Client: The target is the ribonuclease P protein component from Bdellovibrionales: MANNPKPLKRSSDFLEISSKGRKIKAAPWLLLQVLPSPDGSNYYGLTISRKVGSSVIRNRLKRWVRNCVRSEKWPEQFNSKKVVFVFRPQSADGFYKQLKYAQFRELYKKL

The starting minibinder is: SLADLSRKELENFLEHMAYYLEDGDDEDEFEFDEEDKAAIRSYYRKYGSESSEFGEALALAVNYIEANE

The two are predicted to dock like this:
Amino acid sequence: MANNPKPLKRSSDFLEISSKGRKIKAAPWLLLQVLPSPDGSNYYGLTISRKVGSSVIRNRLKRWVRNCVRSEKWPEQFNSKKVVFVFRPQSADGFYKQLKYAQFRELYKKL
Amino acid sequence: SLADLSRKELENFLEHMAYYLEDGDDEDEFEFDEEDKAAIRSYYRKYGSESSEFGEALALAVNYIEANE
Repeated sequence: MANNPKPLKRSSDFLEISSKGRKIKAAPWLLLQVLPSPDGSNYYGLTISRKVGSSVIRNRLKRWVRNCVRSEKWPEQFNSKKVVFVFRPQSADGFYKQLKYAQFRELYKKL
Repeated sequence: SLADLSRKELENFLEHMAYYLEDGDDEDEFEFDEEDKAAIRSYYRKYGSESSEFGEALALAVNYIEANE
């Protein structure tokens, strides 16, 4: 598994990335925040608003991100980058309950 | 630093981090920086007893910090 990203873990990293990172709208419900990685390593993180859904839904989204970063190729555009996957609230009732892993995985693979 | 955020900005930050604070596991390894811990504790002393989303978010964050000390 080439270049698996390491998880971001510091609150300062999330704050810096949210304020200074380049933003990519991968979908209406998924924003990516991208910042250069000074040490050249690949990093990933995620943020999931409480308004997205229950703890069950949020944990499912966490597992989707982890599955993709570990089993799929890390996108070349994110080489030497810190990338945060931001799941955004949606006004449509039950949006995330109906969302499927395959939809997320296909979006991820197109990055 | 979280100390530089307004109350609304901090509430929003903590809301987005709630996944780590409530749902996190050993693989996440999320940590507040020391300066950020101090800021959270300061806000908690003022607002932690509020019957509000902000008070609840602060309590959750403090519980997380203390559980990992």

Consultant: All structures and outcomes here are a model's predictions, plausible but not verified by measurement.

Client: The first round is Glu56→Lys, in the binder's third helix, where the glutamate has no lasting target contact.

Consultant: Predicted binding is improved, and Lys56 is kept. It has no lasting contact either. Binder Glu15 gains a hydrogen bond to the target's Arg50 backbone, but the contacts don't clearly explain the benefit.

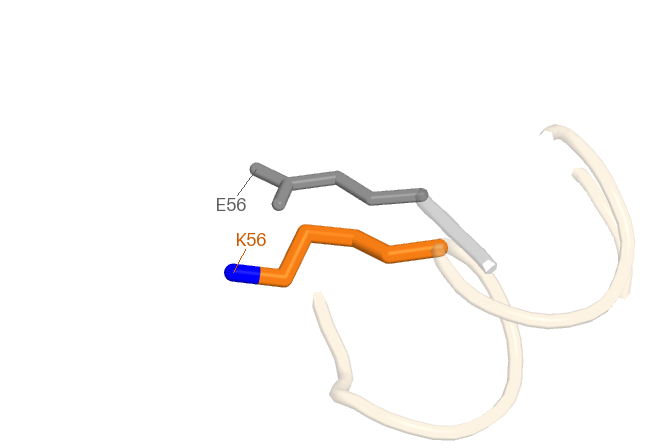
Glu56→Lys, with the old side chain gray and the new orange; target residues, blue in close-ups, are too distant to appear. Only one of the repeated predictions is pictured each time, with dashes for its possible hydrogen bonds; the description keeps to bonds found in a majority of the models.

Client: What about Asp36→Glu in the second helix? The aspartate hydrogen-bonds to target Ser11.

Consultant: The design is far less likely to bind, by the model, which cannot place it confidently. The extra length may fit poorly in this version of the binder.

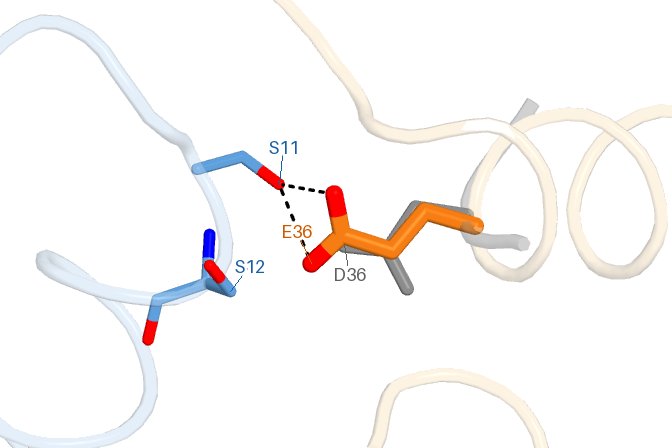
Asp36→Glu, with target Ser11 and Ser12.

Client: Next are Leu5→Met, Glu22→Lys, Phe30→Ile and Phe32→Tyr, all in loops. On the target, the leucine touches Leu15, the glutamate pairs with Arg50 and Arg58, both phenylalanines touch Ser11, and the first also meets Phe14.

Consultant: Predicted binding is greatly reduced, with no reliable placement. Putting lysine beside the arginines is a plausible cause, though not an isolated one.

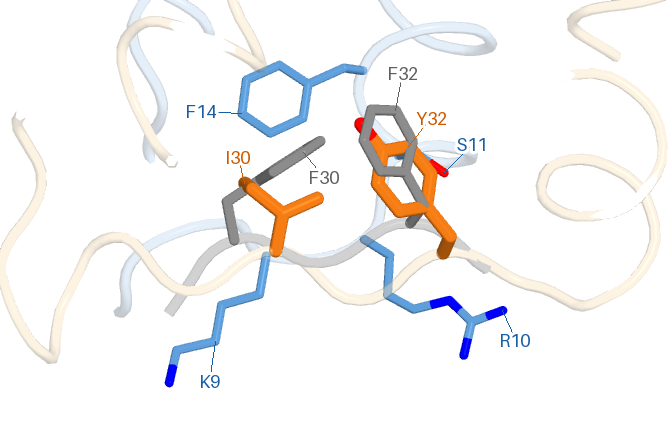
Phe30→Ile and Phe32→Tyr, with target Lys9, Arg10, Ser11 and Phe14.

Client: And His16→Gln in the first helix? The histidine only grazes target Thr47 and Ile48.

Consultant: This design is more likely to bind, by the model, so Gln16 stays. It rests against target Thr47 and hydrogen-bonds to it, suggesting that a flexible amide reaches this strand better than a ring.

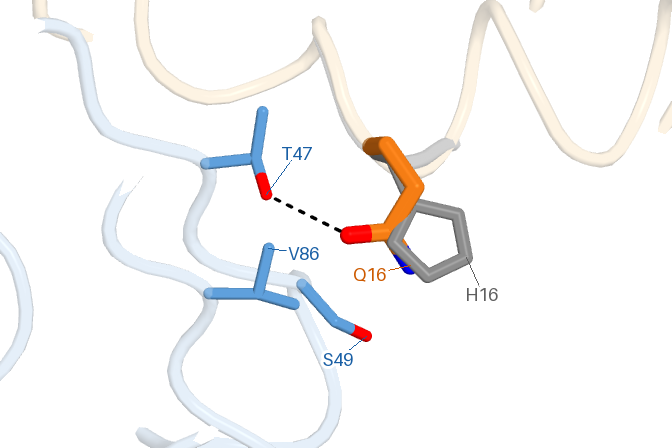
His16→Gln, with target Thr47, Ser49 and Val86.

Client: What does Phe30→Ile do alone? The ring lies against target Ser11 and Phe14.

Consultant: It sharply reduces predicted binding. Isoleucine keeps both contacts and adds target Lys9, but binder Glu29 loses its salt bridge to that lysine. The branched side chain may shift the loop unfavorably in this setting.

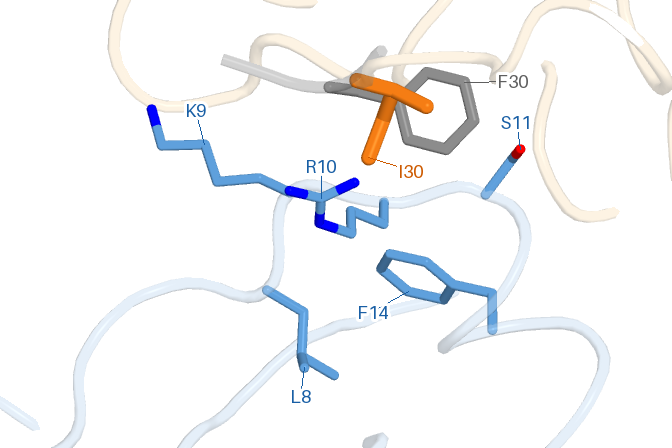
Phe30→Ile, with target Lys9, Ser11 and Phe14.

Client: Now Glu15→Asp, Asp23→Val, Glu31→Phe and Glu34→Asn. Binder Glu15 hydrogen-bonds to target Ser49 and Arg50. In the loop, Asp23 and Glu31 form salt bridges with target Arg58 and Arg10 respectively, and second-helix Glu34 brushes that Arg10.

Consultant: Predicted binding is reduced. Asp15 retains the hydrogen bonds and Phe31 keeps backbone bonds to target Lys9 and Ser11, but both salt bridges go. Lost charge pairing may be the cost, though no single replacement can be blamed.

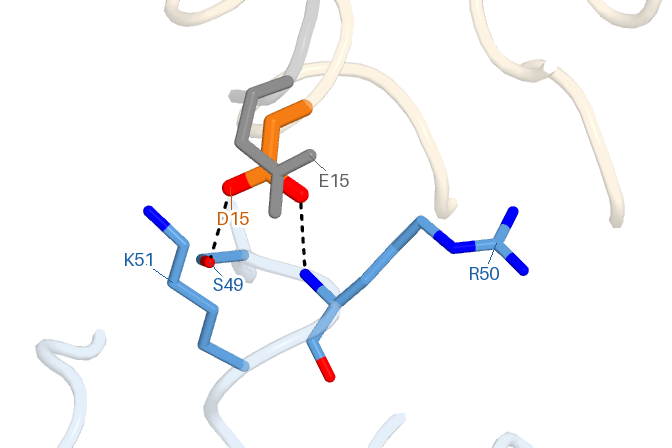
Glu15→Asp, with target Ser49, Arg50 and Lys51.

Client: Then come Tyr19→Gly, Phe30→Ile, Asp36→Glu and Leu60→Ile. First-helix Tyr19 touches target Ile48 and Lys62, Phe30 meets target Ser11 and Phe14, Asp36 bonds to that serine, and third-helix Leu60 skims target Arg50.

Consultant: Together they improve predicted binding, and all four enter the best design so far. The Gly19 backbone bonds to target Arg58, and binder Tyr20 pairs backbones with target Ile48. Ile30 adds target Lys9, Glu36 bonds to target Ser11 and Ser12, and Ile60 leans on target Arg50.

Removing the tyrosine ring may let the helix settle closer, but the credit cannot be divided. Two of these replacements were unfavorable alone, so context appears to matter.

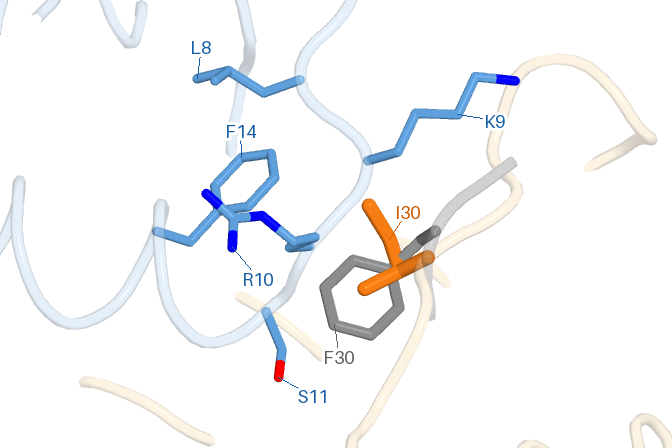
Phe30→Ile, with target Lys9, Ser11 and Phe14.

Client: How about Tyr20→Arg? Besides that backbone pairing, this first-helix tyrosine lies against target Leu46 and Lys62.

Consultant: By the model, the design is less likely to bind. Arginine bonds to the target's Leu46 backbone but loses the tyrosine's packing and backbone pairing. A positive charge probably sits poorly near target Lys62.

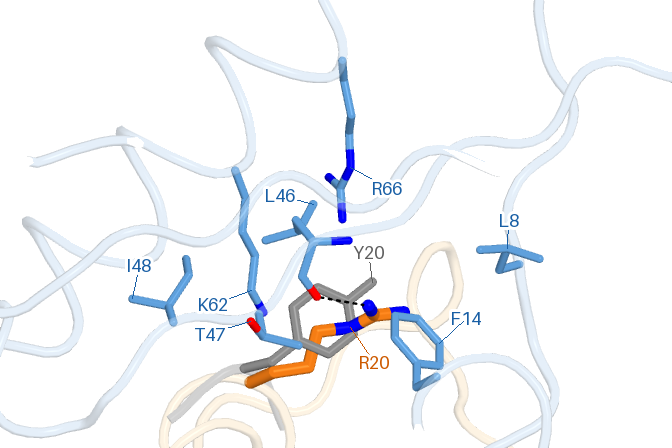
Tyr20→Arg, with target Leu46, Ile48 and Lys62.

Client: And Gly19→Val, where the binder's backbone bonds to target Arg58?

Consultant: Predicted binding is strongly reduced. Valine touches the arginine without that bond, and binder Tyr20 loses its backbone bonds to target Ile48 and Lys62. A side chain here seems to obstruct close approach.

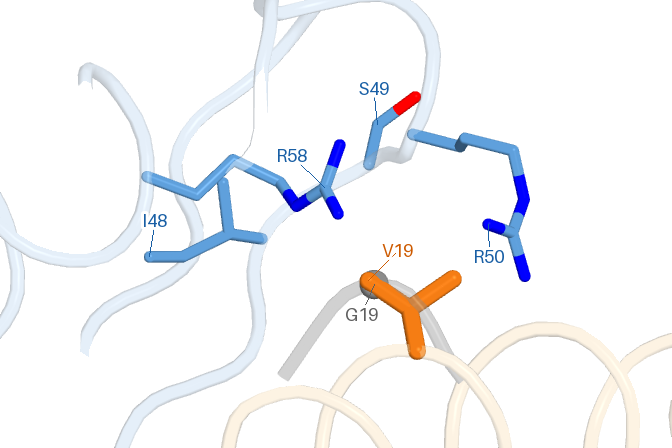
Gly19→Val, with target Ile48, Ser49, Arg50 and Arg58.

Client: Next is Glu36→Leu. The glutamate hydrogen-bonds to target Ser11 and the Ser12 backbone.

Consultant: The model makes this much less likely to bind. Leucine hardly reaches Ser11, and its side chain cannot accept hydrogen bonds, which probably explains the drop.

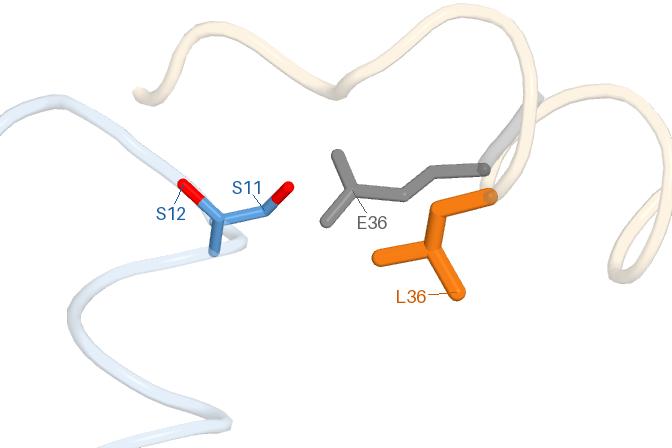
Glu36→Leu, with target Ser11 and Ser12.

Client: What of Glu27→Asp? This loop glutamate forms salt bridges with target Arg66 and Arg70.

Consultant: Predicted binding is essentially unchanged, and Glu27 stays. Aspartate trades those bridges for a backbone hydrogen bond to Arg66, so they appear dispensable.

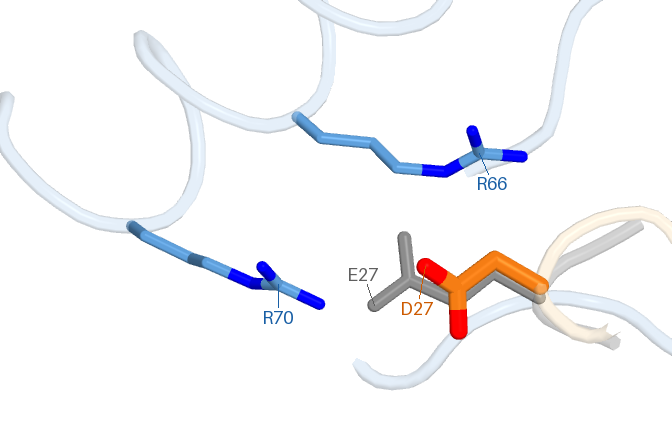
Glu27→Asp, with target Arg66 and Arg70.

Client: And Glu36→Tyr, at the position bonded to target Ser11 and Ser12?

Consultant: There is a large reduction in predicted binding. Tyrosine rests on Ser11 but makes neither hydrogen bond. Its rigid ring presumably cannot put an oxygen where the carboxylate does.

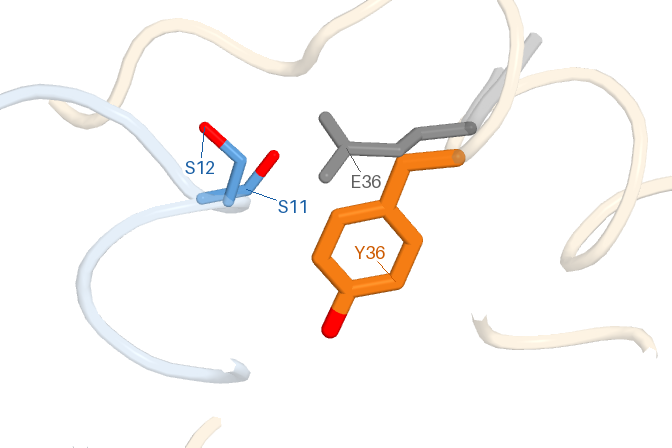
Glu36→Tyr, with target Ser11 and Ser12.

Client: This round combines Leu5→Phe, Gly24→Ala, Glu27→Arg and Glu36→Lys. Leu5 touches target Leu15, loop Gly24 grazes target Asn59 and Lys62, Glu27 pairs with target Arg66 and Arg70, and Glu36 holds the two serines.

Consultant: The result is far less likely to bind, by the model. Phe5 still touches target Leu15 and Ala24 makes little contact. Arg27 sits beside target Arg66, while Lys36 leaves the serines for target Leu15. The charge reversals are plausible causes on so basic a surface, but neither is isolated.

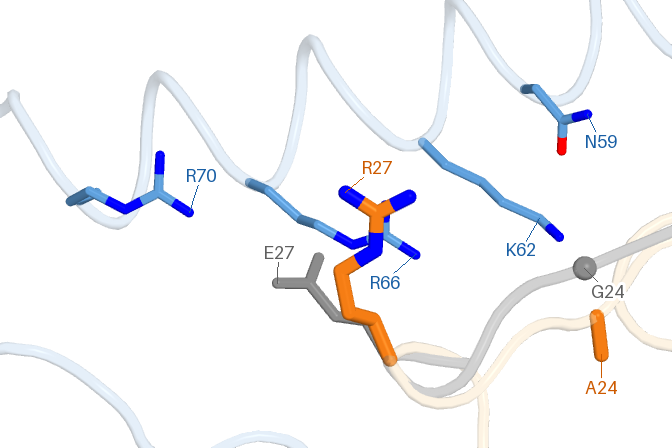
Glu27→Arg and Gly24→Ala, with target Asn59, Lys62, Arg66 and Arg70.

Client: What happens with Asp28→Gln? This loop aspartate forms salt bridges with target Lys62 and Arg66.

Consultant: Predicted binding is reduced. Neutral glutamine touches target Pro7 instead, and losing both bridges is the likely reason.

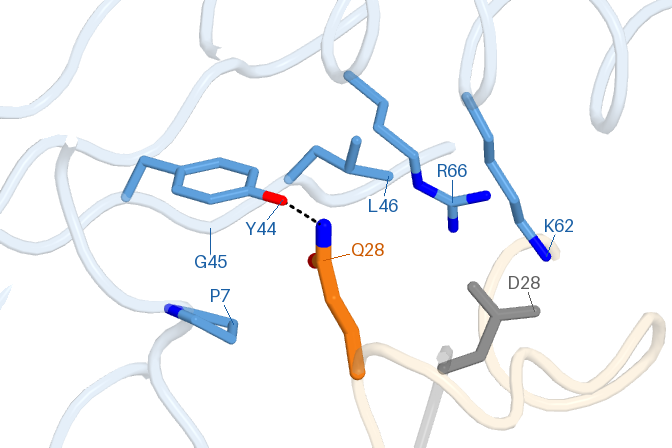
Asp28→Gln, with target Pro7, Lys62 and Arg66.

Client: Gly19→Tyr restores the starting residue where glycine's backbone bonds to target Arg58. How does it fare?

Consultant: It leaves the design much less likely to bind, by the model. Tyrosine regains target Ile48 and Lys62, but the Arg58 bond disappears and binder Gln16 loses target Ser49. As with valine, bulk seems to disturb the helix's seating, which supports a role for glycine in the earlier combined gain.

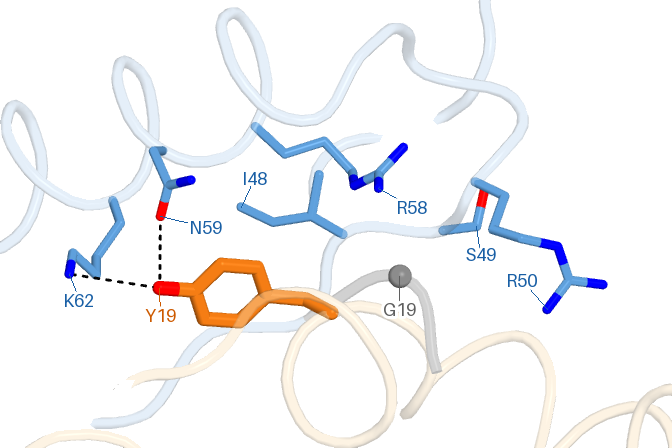
Gly19→Tyr, with target Ile48, Ser49, Arg58 and Lys62.

Client: And Tyr20→Phe? The tyrosine contacts target Leu46 and Lys62, with backbone bonds to target Ile48 and Lys62.

Consultant: This reduces predicted binding, although phenylalanine preserves all those contacts. Binder Gln16 loses target Ser49 and binder Asp23 loses its bond to target Asn59, but why the hydroxyl matters is unclear.

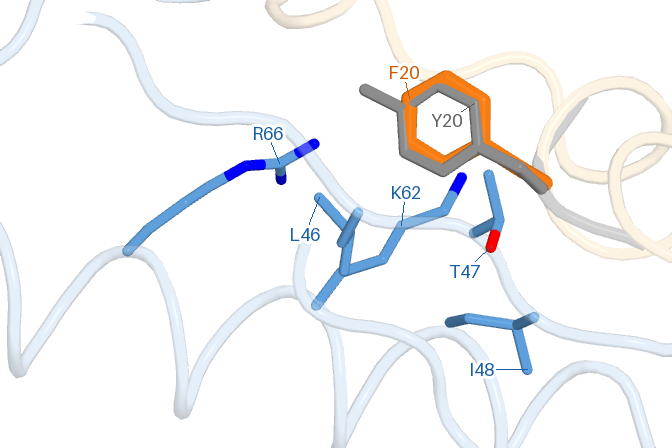
Tyr20→Phe, with target Leu46, Ile48 and Lys62.

Client: Now Glu15→Val, Glu22→Asp, Asp23→Glu and Glu36→Gln. Glu15 lightly touches the target around Ser49, Glu22 pairs with target Arg50 and Arg58, Asp23 bonds to target Ser55 and Asn59, and Glu36 to target Ser11 and Ser12.

Consultant: Predicted binding is greatly reduced. Val15 remains peripheral and the swapped acids keep their partners. Gln36 loses the bond to the target's Ser12 backbone, and binder Gln16 its bond to target Thr47. Those losses and the lower negative charge may contribute, but their effects can't be separated.

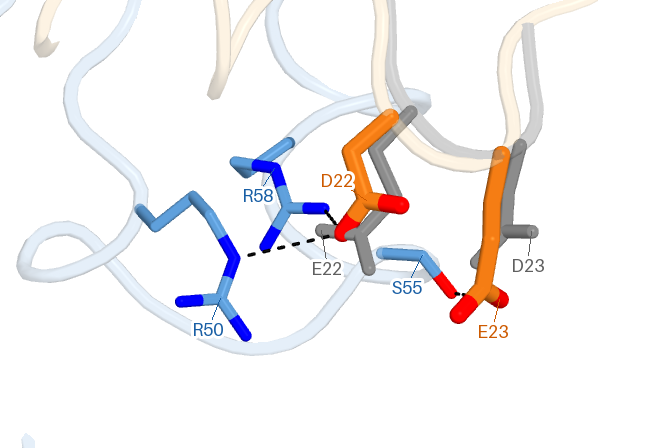
Glu22→Asp and Asp23→Glu, with target Arg50, Ser55 and Arg58.

Client: What about Phe13→Leu in the first helix? The ring sits against target Phe14 and Leu15.

Consultant: Binding becomes far less likely, by the model, and no trustworthy arrangement emerges. Leucine may be too small, or the wrong shape, to cover this hydrophobic patch.

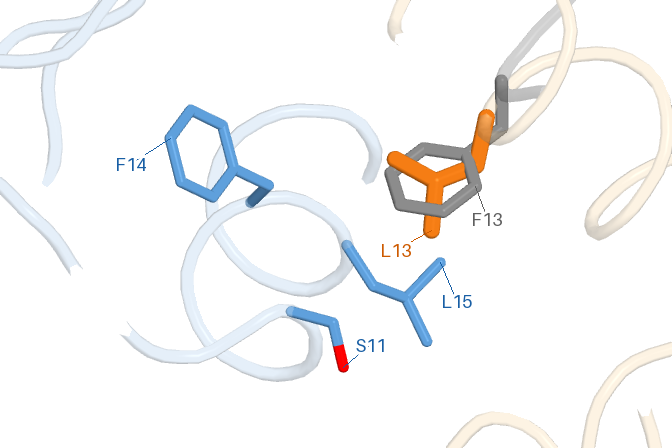
Phe13→Leu, with target Ser11, Phe14 and Leu15.

Client: And Asp28→Glu, at the aspartate paired with target Lys62 and Arg66?

Consultant: Predicted binding is sharply reduced. Glutamate keeps the Arg66 bridge but leaves Lys62, reaching target Pro7 and Tyr44. Since glutamine also strays toward Pro7, aspartate's short reach probably matters, and charge alone does not suffice.

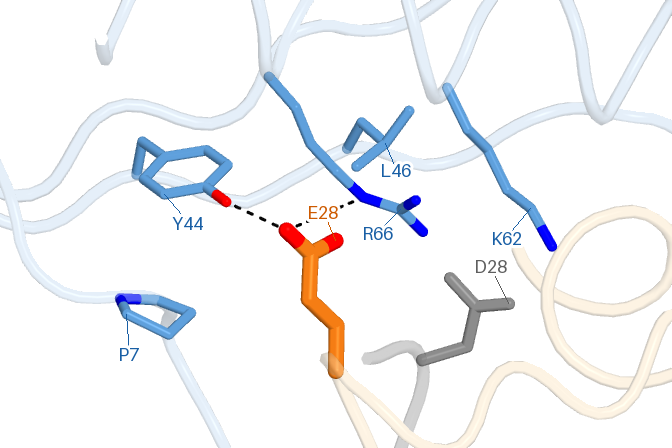
Asp28→Glu, with target Pro7, Tyr44, Lys62 and Arg66.

Client: Which design comes out best overall?

Consultant: The one from round seven, carrying His16→Gln, Tyr19→Gly, Phe30→Ile, Asp36→Glu, Glu56→Lys and Leu60→Ile. By the model, it is far more likely to bind than the start, and its interface is confidently predicted.

Its sequence is: SLADLSRKELENFLEQMAGYLEDGDDEDEIEFDEEEKAAIRSYYRKYGSESSEFGKALAIAVNYIEANE

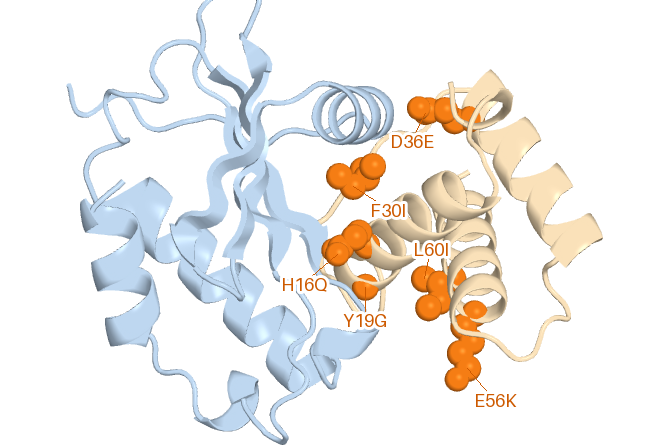
The final complex, with the target pale blue, the binder pale orange and side chains that differ from the start as orange spheres.

Client: So what does this target want from a binder?

Consultant: The predictions favor an aromatic Phe13 on the target's Phe14 and Leu15, and a first helix lying close to the target's strand. That means a hydrogen-bonding Gln16 at target Thr47, no side chain at position 19, and Tyr20 against target Leu46 and Lys62.

They also favor an acidic loop, with Glu22 at target Arg50 and Arg58 and a short Asp28 at target Lys62 and Arg66, while position 27 accepts either acid. Glu36 suits target Ser11 and Ser12, though it and Ile30 appear in an improved design only alongside their companion replacements.

They disfavor bulk at binder position 19, leucine at 13, longer side chains at 28, leucine or tyrosine at 36, and probably positive charges facing the target's basic helix.